A phenylalanine on a β-strand lies amid the binding site of this target, a MoaD family protein from Geoglobus, with other hydrophobic side chains and polar loops nearby. The binder is a nanobody. All structures and binding outcomes here come from computation, not measurement.

Target: MVVIELFATLRERYGKRAEVDARTLEEAVRKACEVFGEEFYREVYEEDGTLRDDRIILINGRNVKDMEKIPELREGDRIAIFPPIAGG

Starting nanobody: QVKLEESGGGLVQAGRSLRLSCAASEHTYDLYLMGWFRQAPGKERESVAVILVSDGGTSYADSVKGRFTISRDNAKKTLYLQMNSLKPEDTAVYYCAAMTKRRTHSWSWGQGTQVTVSS

Folding the sequences together gives this model.
Amino acid sequence: MVVIELFATLRERYGKRAEVDARTLEEAVRKACEVFGEEFYREVYEEDGTLRDDRIILINGRNVKDMEKIPELREGDRIAIFPPIAGG
Amino acid sequence: QVKLEESGGGLVQAGRSLRLSCAASEHTYDLYLMGWFRQAPGKERESVAVILVSDGGTSYADSVKGRFTISRDNAKKTLYLQMNSLKPEDTAVYYCAAMTKRRTHSWSWGQGTQVTVSS
């Protein structure tokens, strides 16, 4: 099982956390939609299936943008998802 | 870049407590996330706890949940890690980390403070 935790306005809109059995980030997000709602998927992914650039996503504390490749998820991995930073 | 200075590490017996502190020296940046990471010899650096500055929301590694508490003093701009019920497996160098709103792609790191837990 991996844990997805939402923060700030995402937490308010969709919920605090979901636990899912997943091996990839996308699979984890898709399965988390069963907990958070179908609309949650588009908070993370564009229509074409690519990650949205303006989200902050941490896997075990490391930002996915600081990775060349997002690794396969392991048992006990923690995914933290934050909304875009408002303003500039 | 945010400059971070950790303090409070040391040698303690298992079952005892320590409180780590981290001072951020730059007040002109809007801090976004702060956190504590640790690295034991021969192991990868791992996330221990993270706090969202704006609302105080936290996340903890399962191995420390219920024993460690991350907190922040807004007035002093100091990050804390209260470590209770310490175990030998908590032995590591502990690093303070921060992200500003302008630079969220990677963490800024302190130099680390050693925590050693003897049985």

Numbering runs sequentially along each chain, not by an antibody scheme. At the start, binder Leu33 and Leu52 meet that phenylalanine, target Phe82, while binder Tyr32, Lys101 and Thr104 together cover target Ile56 and Ile85. Each mutant is made from the running best, initially this nanobody, and compared with it.

What happens with H105S and W107M in CDR3? His105 grazes target Asn63, Lys65 and Asp66, and Trp107 hydrogen-bonds to the backbone of target Gly61.

Result: The mutant is a much poorer predicted binder, with no reliable placement on the target. Losing the tryptophan's bond may matter, but the two mutations cannot be separated.

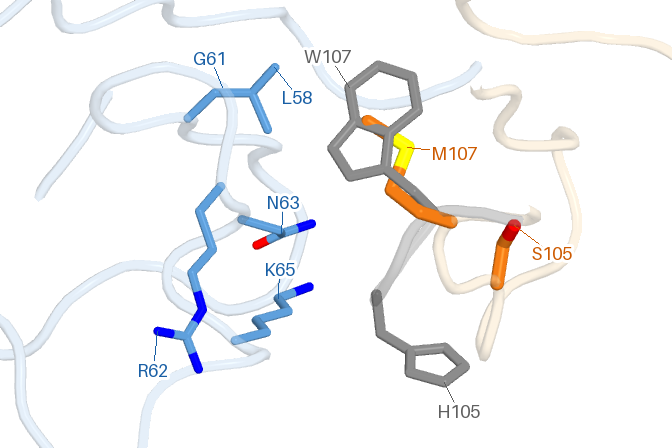
W107M and H105S overlaid on the earlier pose near target Gly61 and Asn63, with old side chains gray, new ones orange and target residues blue. Dashes in these pictures mark polar contacts in a single prediction; the description keeps to bonds found in a majority of the models.

How do D55L and H105R fare together? Asp55, in CDR2, only brushes target Ala8, as His105 does the target's Asn63 loop.

Result: They give a poorer predicted binder. Leu55 rests against target Ala8 and Arg105 hydrogen-bonds with target Asn63 and Lys65, but binder Leu52 loses target Phe7. These contacts do not clearly explain the decline.

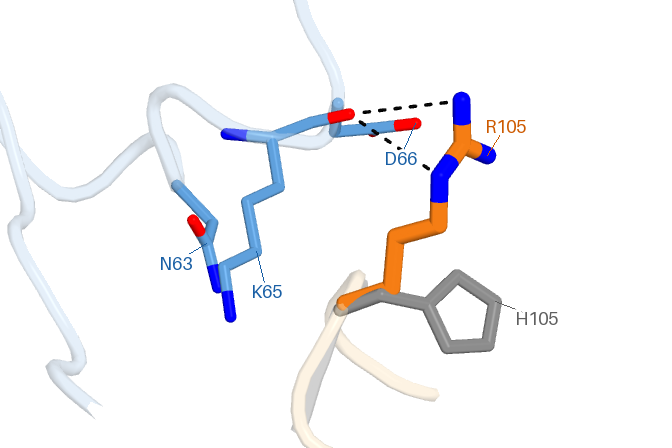
H105R beside target Asn63, Lys65 and Asp66.

What does S59I do in CDR2, where the serine hydrogen-bonds to target Glu5?

Result: Predicted binding is about unchanged, and the start remains the running best. Ile59 lies against target Glu5, Phe7 and Arg78, so added packing may offset the lost bond.

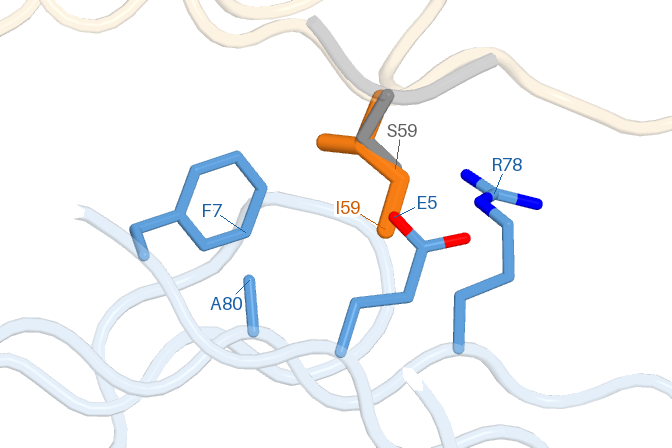
S59I with target Glu5, Phe7 and Arg78.

What about G57I? This CDR2 glycine makes faint contact with target Phe7 and Arg11.

Result: This is a far poorer predicted binder, and its pose is uncertain. A branched side chain may not fit, or the loop may need glycine's backbone freedom.

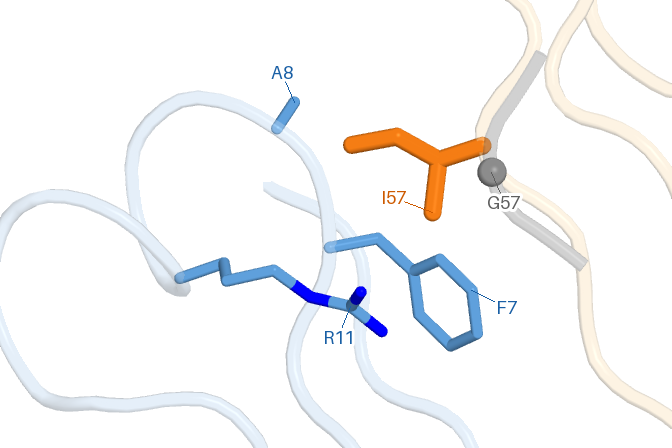
G57I near target Phe7, Ala8 and Arg11.

What comes of pairing G57S with M99L? Gly57 skims target Phe7 and Arg11, and Met99, in CDR3, skims target Leu58 and Asn63.

Result: The pair makes a much poorer predicted binder. Ser57 still hardly reaches the target, Leu99 holds no steady contact, and binder Leu52 leaves target Phe7. Either mutation could be responsible.

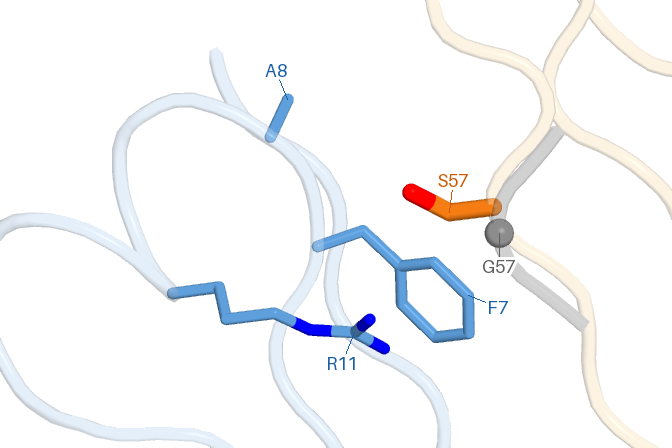
G57S beside target Phe7, Ala8 and Arg11.

What if S59F puts an aromatic ring in place of the serine bonded to target Glu5?

Result: A far poorer predicted binder emerges, without a dependable pose. Since isoleucine is tolerated here, the ring's bulk is a likelier cause than the missing hydroxyl.

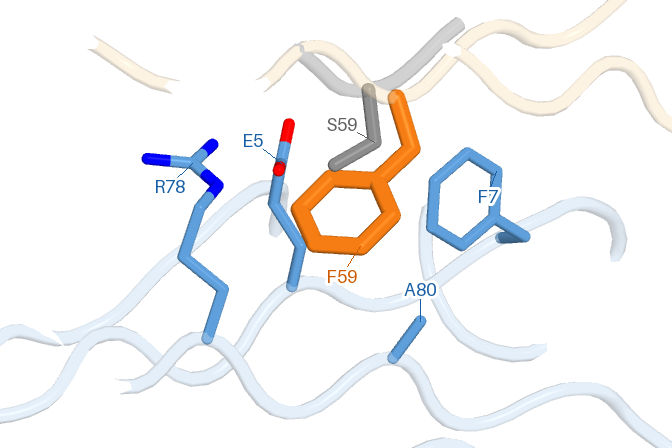
S59F among target Glu5, Phe7, Arg78 and Ala80.

How do G57N and H105L affect the interface? Gly57 lightly touches target Phe7 and Arg11, and His105 the target's Asn63 loop.

Result: The mutant is a much poorer predicted binder. Asn57 contacts target Phe7 and Arg11, while Leu105 reaches target Ile56 and Ile85 and forms a backbone bond to Asn63. Binder Thr104 loses its hold on Ile56 and Asn63, so some new contacts may merely replace old ones.

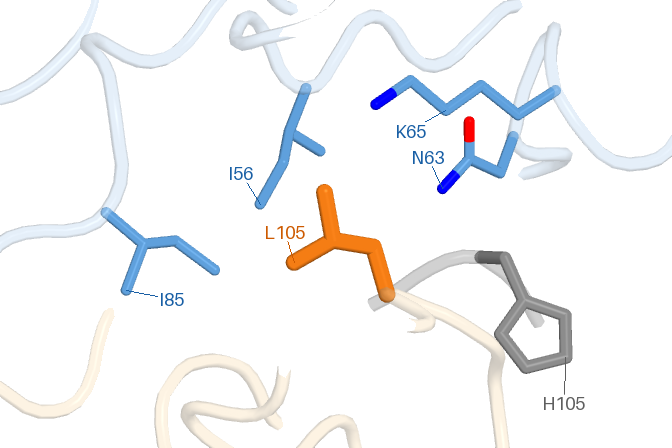
H105L with target Ile56, Asn63 and Ile85.

What follows from L52F and K101R? Leu52, in CDR2, sits against target Phe7 and Phe82, and Lys101, in CDR3, against target Ile85.

Result: Together they yield a far poorer predicted binder. Arg101 keeps target Ile85, and Phe52 keeps target Phe82 but trades Phe7 for Ala8 and Pro83. Binder Tyr32 and Asp55 even gain hydrogen bonds, so the contacts leave the drop unexplained.

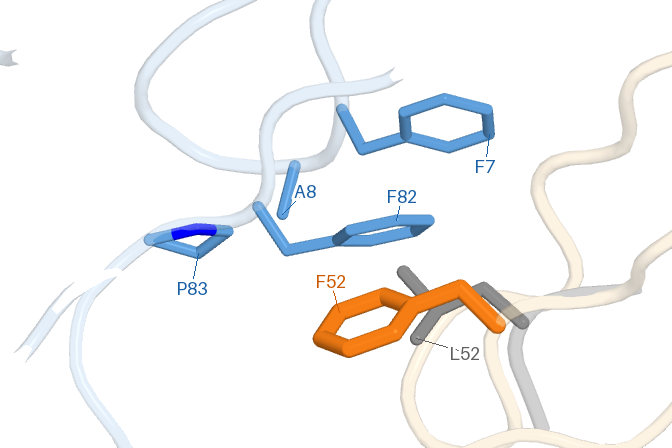
L52F amid target Phe7, Ala8, Phe82 and Pro83.

What do L33E, in CDR1, and L52V do? Both leucines touch target Phe82, and Leu52 also meets target Phe7.

Result: This much poorer predicted binder cannot be placed with confidence. A charge beside the aromatic ring and a shorter neighbor could both weaken hydrophobic packing.

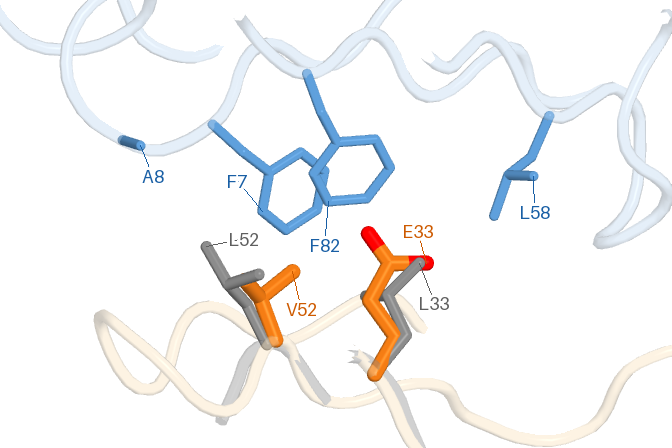
L33E and L52V overlaid on the earlier pose near target Phe7 and Phe82.

And L52V with H105S? These shorten the leucine on target Phe7 and Phe82 and the histidine at the edge of the target's Asn63 loop.

Result: The combination is a far poorer predicted binder. Val52 retains both phenylalanines and Ser105 stays in marginal contact, so no lost interaction accounts for it.

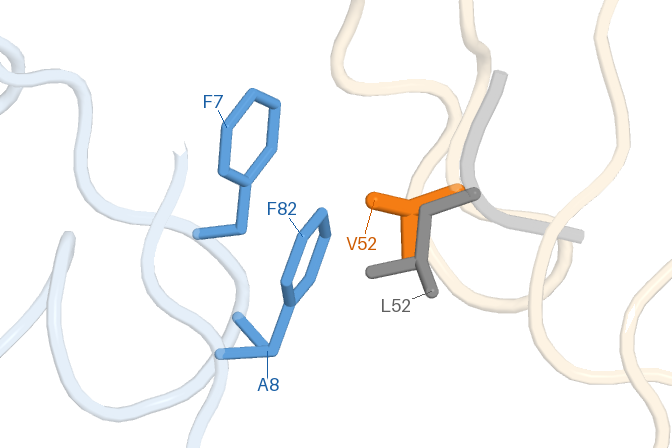
L52V with target Phe7, Ala8 and Phe82.

What does M99L do alone, given that the methionine only grazes target Leu58 and Asn63?

Result: It makes a poorer predicted binder. Leu99 has no stable target contact, perhaps because it lacks methionine's reach. The larger fall when G57S accompanies it suggests that the serine does harm too.

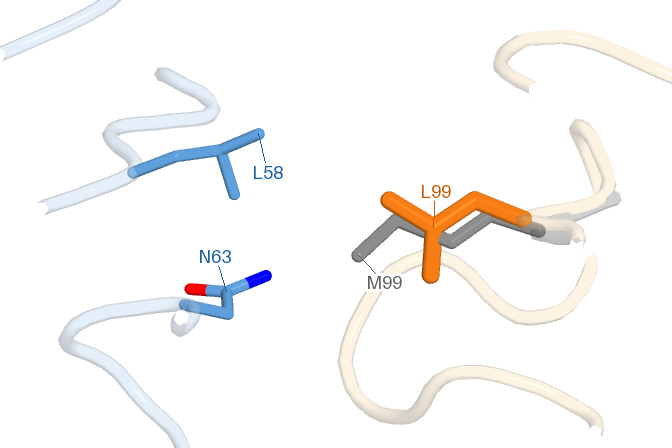
M99L near target Leu58 and Asn63.

How does G57F fare, placing a ring where glycine brushes target Phe7 and Arg11?

Result: It is a much poorer predicted binder with no trustworthy pose. Every mutant replacing Gly57 falls sharply, whatever the side chain's size, which suggests that the loop depends on glycine.

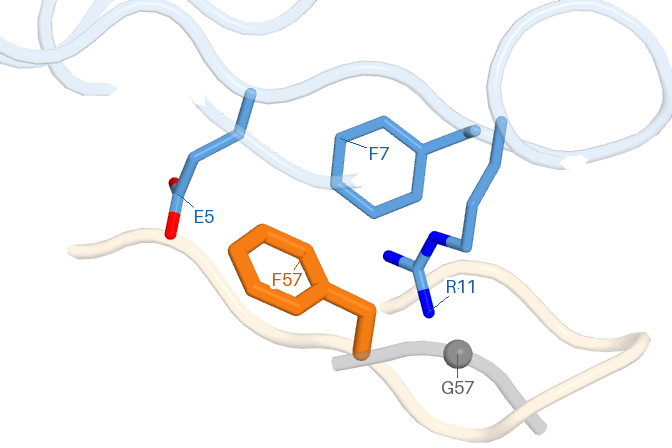
G57F beside target Glu5, Phe7 and Arg11.

What about L52I, which swaps the leucine against target Phe7 and Phe82 for its isomer?

Result: Even this gives a far poorer predicted binder, with an unresolved pose. Alongside the valine and phenylalanine mutants, it suggests that leucine's shape matters beyond its hydrophobicity.

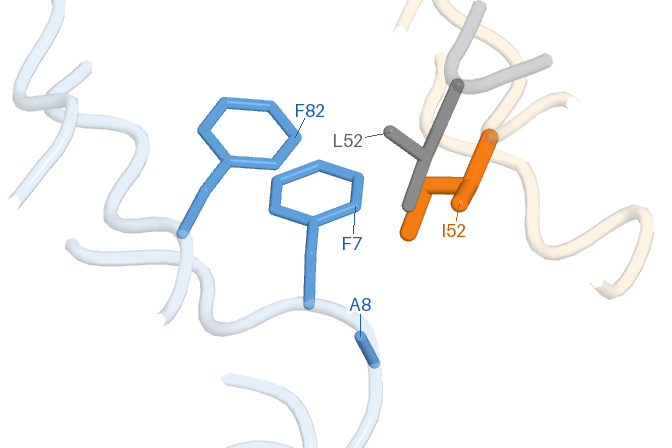
L52I near target Phe7, Ala8 and Phe82.

What happens with H105K, where histidine makes only glancing contact with target Asn63, Lys65 and Asp66?

Result: The mutant is a better predicted binder and becomes the running best. Lys105 lies along target Lys65 and Asp66, and binder Thr58 gains a backbone hydrogen bond to target Arg11. A flexible, positive side chain plausibly suits the acidic Asp66; the earlier arginine came with D55L, so it is no clean test of charge.

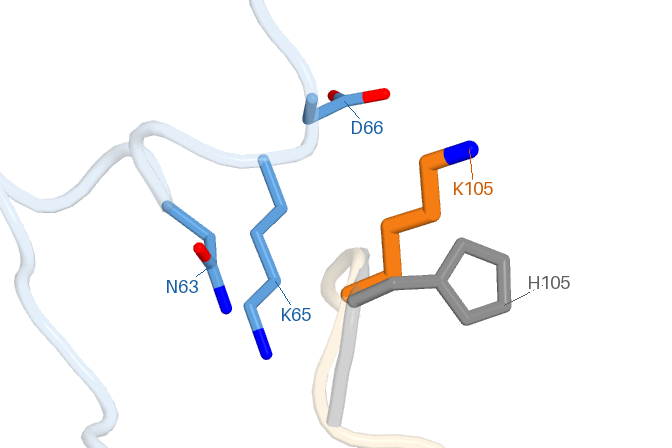
H105K with target Asn63, Lys65 and Asp66.

With Lys105 carried forward, what do D55E and S59Q do? Asp55 skims target Ala8, while Ser59 now hydrogen-bonds to target Glu5 and Arg78 and touches Phe7.

Result: They produce a better predicted binder, and both join the running best. Gln59 keeps the bond to target Glu5, leans on Arg78 and bonds to the backbone of Ile79. Glu55 meets target Ala8, though near the like-charged Glu12. Binder Ser47 gains bonds to target Arg78, while binder Leu52 and Thr58 lose target Phe7 and Arg11, respectively. Longer polar side chains may bridge the gap better, but neither mutation can be credited alone.

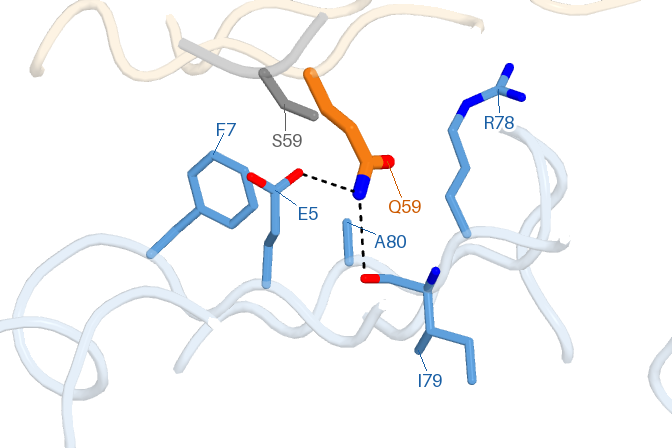
S59Q among target Glu5, Arg78 and Ile79.

What does K105Q change? In the running best, Lys105 rests on target Lys65 and makes a backbone hydrogen bond to target Asn63.

Result: Glutamine leaves a poorer predicted binder. It keeps that bond, adds one to target Lys65 and touches target Ile56, but binder Thr104 loses its bond to Asn63 and binder Ser106 parts from target Asp66. Lysine's charge may help position this stretch of CDR3.

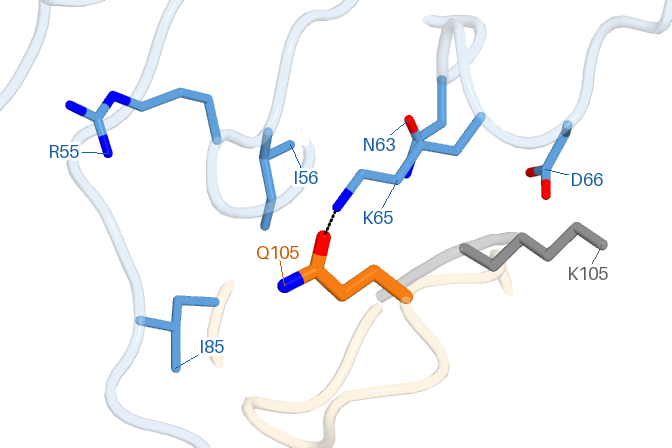
K105Q beside target Ile56, Asn63, Lys65 and Asp66.

How does W107L fare, replacing the tryptophan bonded to the backbone of target Gly61?

Result: It is a much poorer predicted binder and finds no convincing pose. Leucine, like the earlier methionine, lacks both the broad ring and its hydrogen-bond donor, and either may be needed.

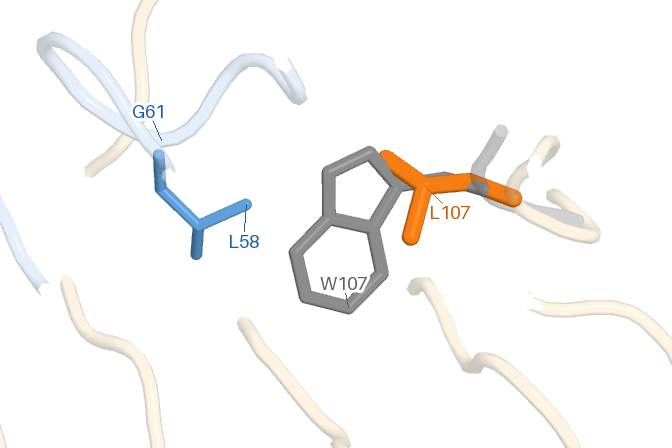
W107L overlaid on the earlier pose near target Leu58 and Gly61.

What comes of Y32M with K105Y? Tyr32, in CDR1, covers target Ile56 and Ile85, and Lys105 engages target Asn63 and Lys65.

Result: The two make a far poorer predicted binder. Met32 retains only target Ile85. Tyr105 keeps the backbone bond and reaches target Ile56, while binder Thr104 and Ser106 lose their contacts. As with Leu105 and Gln105, a shift toward Ile56 may unsettle Thr104, though Y32M could also contribute.

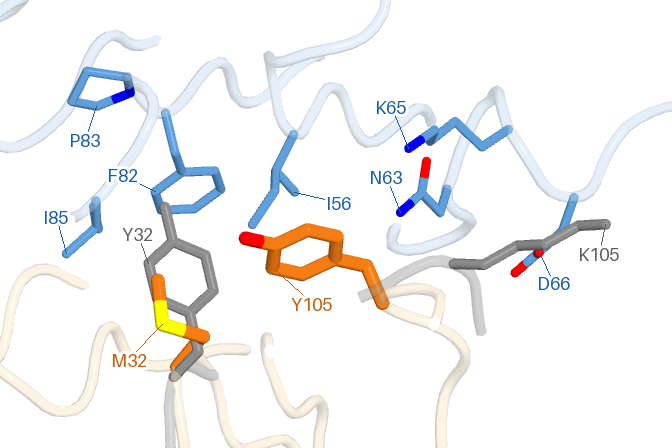
K105Y and Y32M with target Ile56, Asn63 and Ile85.

The best design overall carries D55E, S59Q and H105K, and its predicted interface is confident: QVKLEESGGGLVQAGRSLRLSCAASEHTYDLYLMGWFRQAPGKERESVAVILVSEGGTQYADSVKGRFTISRDNAKKTLYLQMNSLKPEDTAVYYCAAMTKRRTKSWSWGQGTQVTVSS

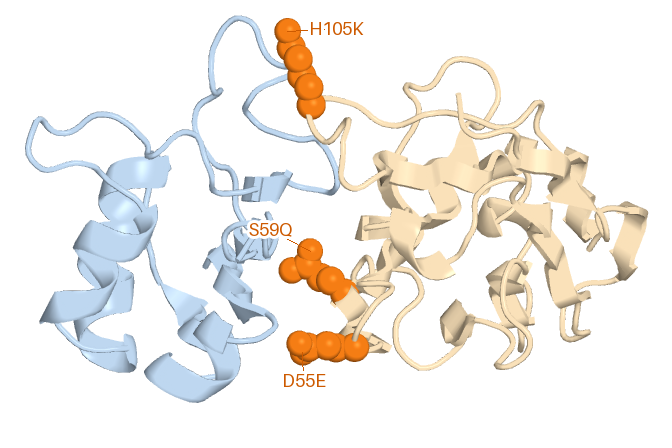
The final complex, with the target pale blue, the binder pale orange and the side chains changed by D55E, S59Q and H105K as orange spheres.

What does this target want from a binder? The predictions favor keeping binder Leu33 and Leu52 on target Phe82, binder Tyr32, Lys101 and Thr104 over target Ile56 and Ile85, and binder Trp107 bonded to target Gly61. Single mutations support Leu52 and Trp107 directly, as well as Gly57 and Met99, which matter despite scant contact.

At the polar margins, they favor long, flexible side chains: lysine at binder position 105 beside the target's Asn63 loop and, as a pair, glutamine at 59 and glutamate at 55. They disfavor any tested side chain at 57, a phenyl ring at 59, a reshaped residue at 52, an aliphatic one at 107, and replacements at 105 that gain contacts at the expense of binder Thr104.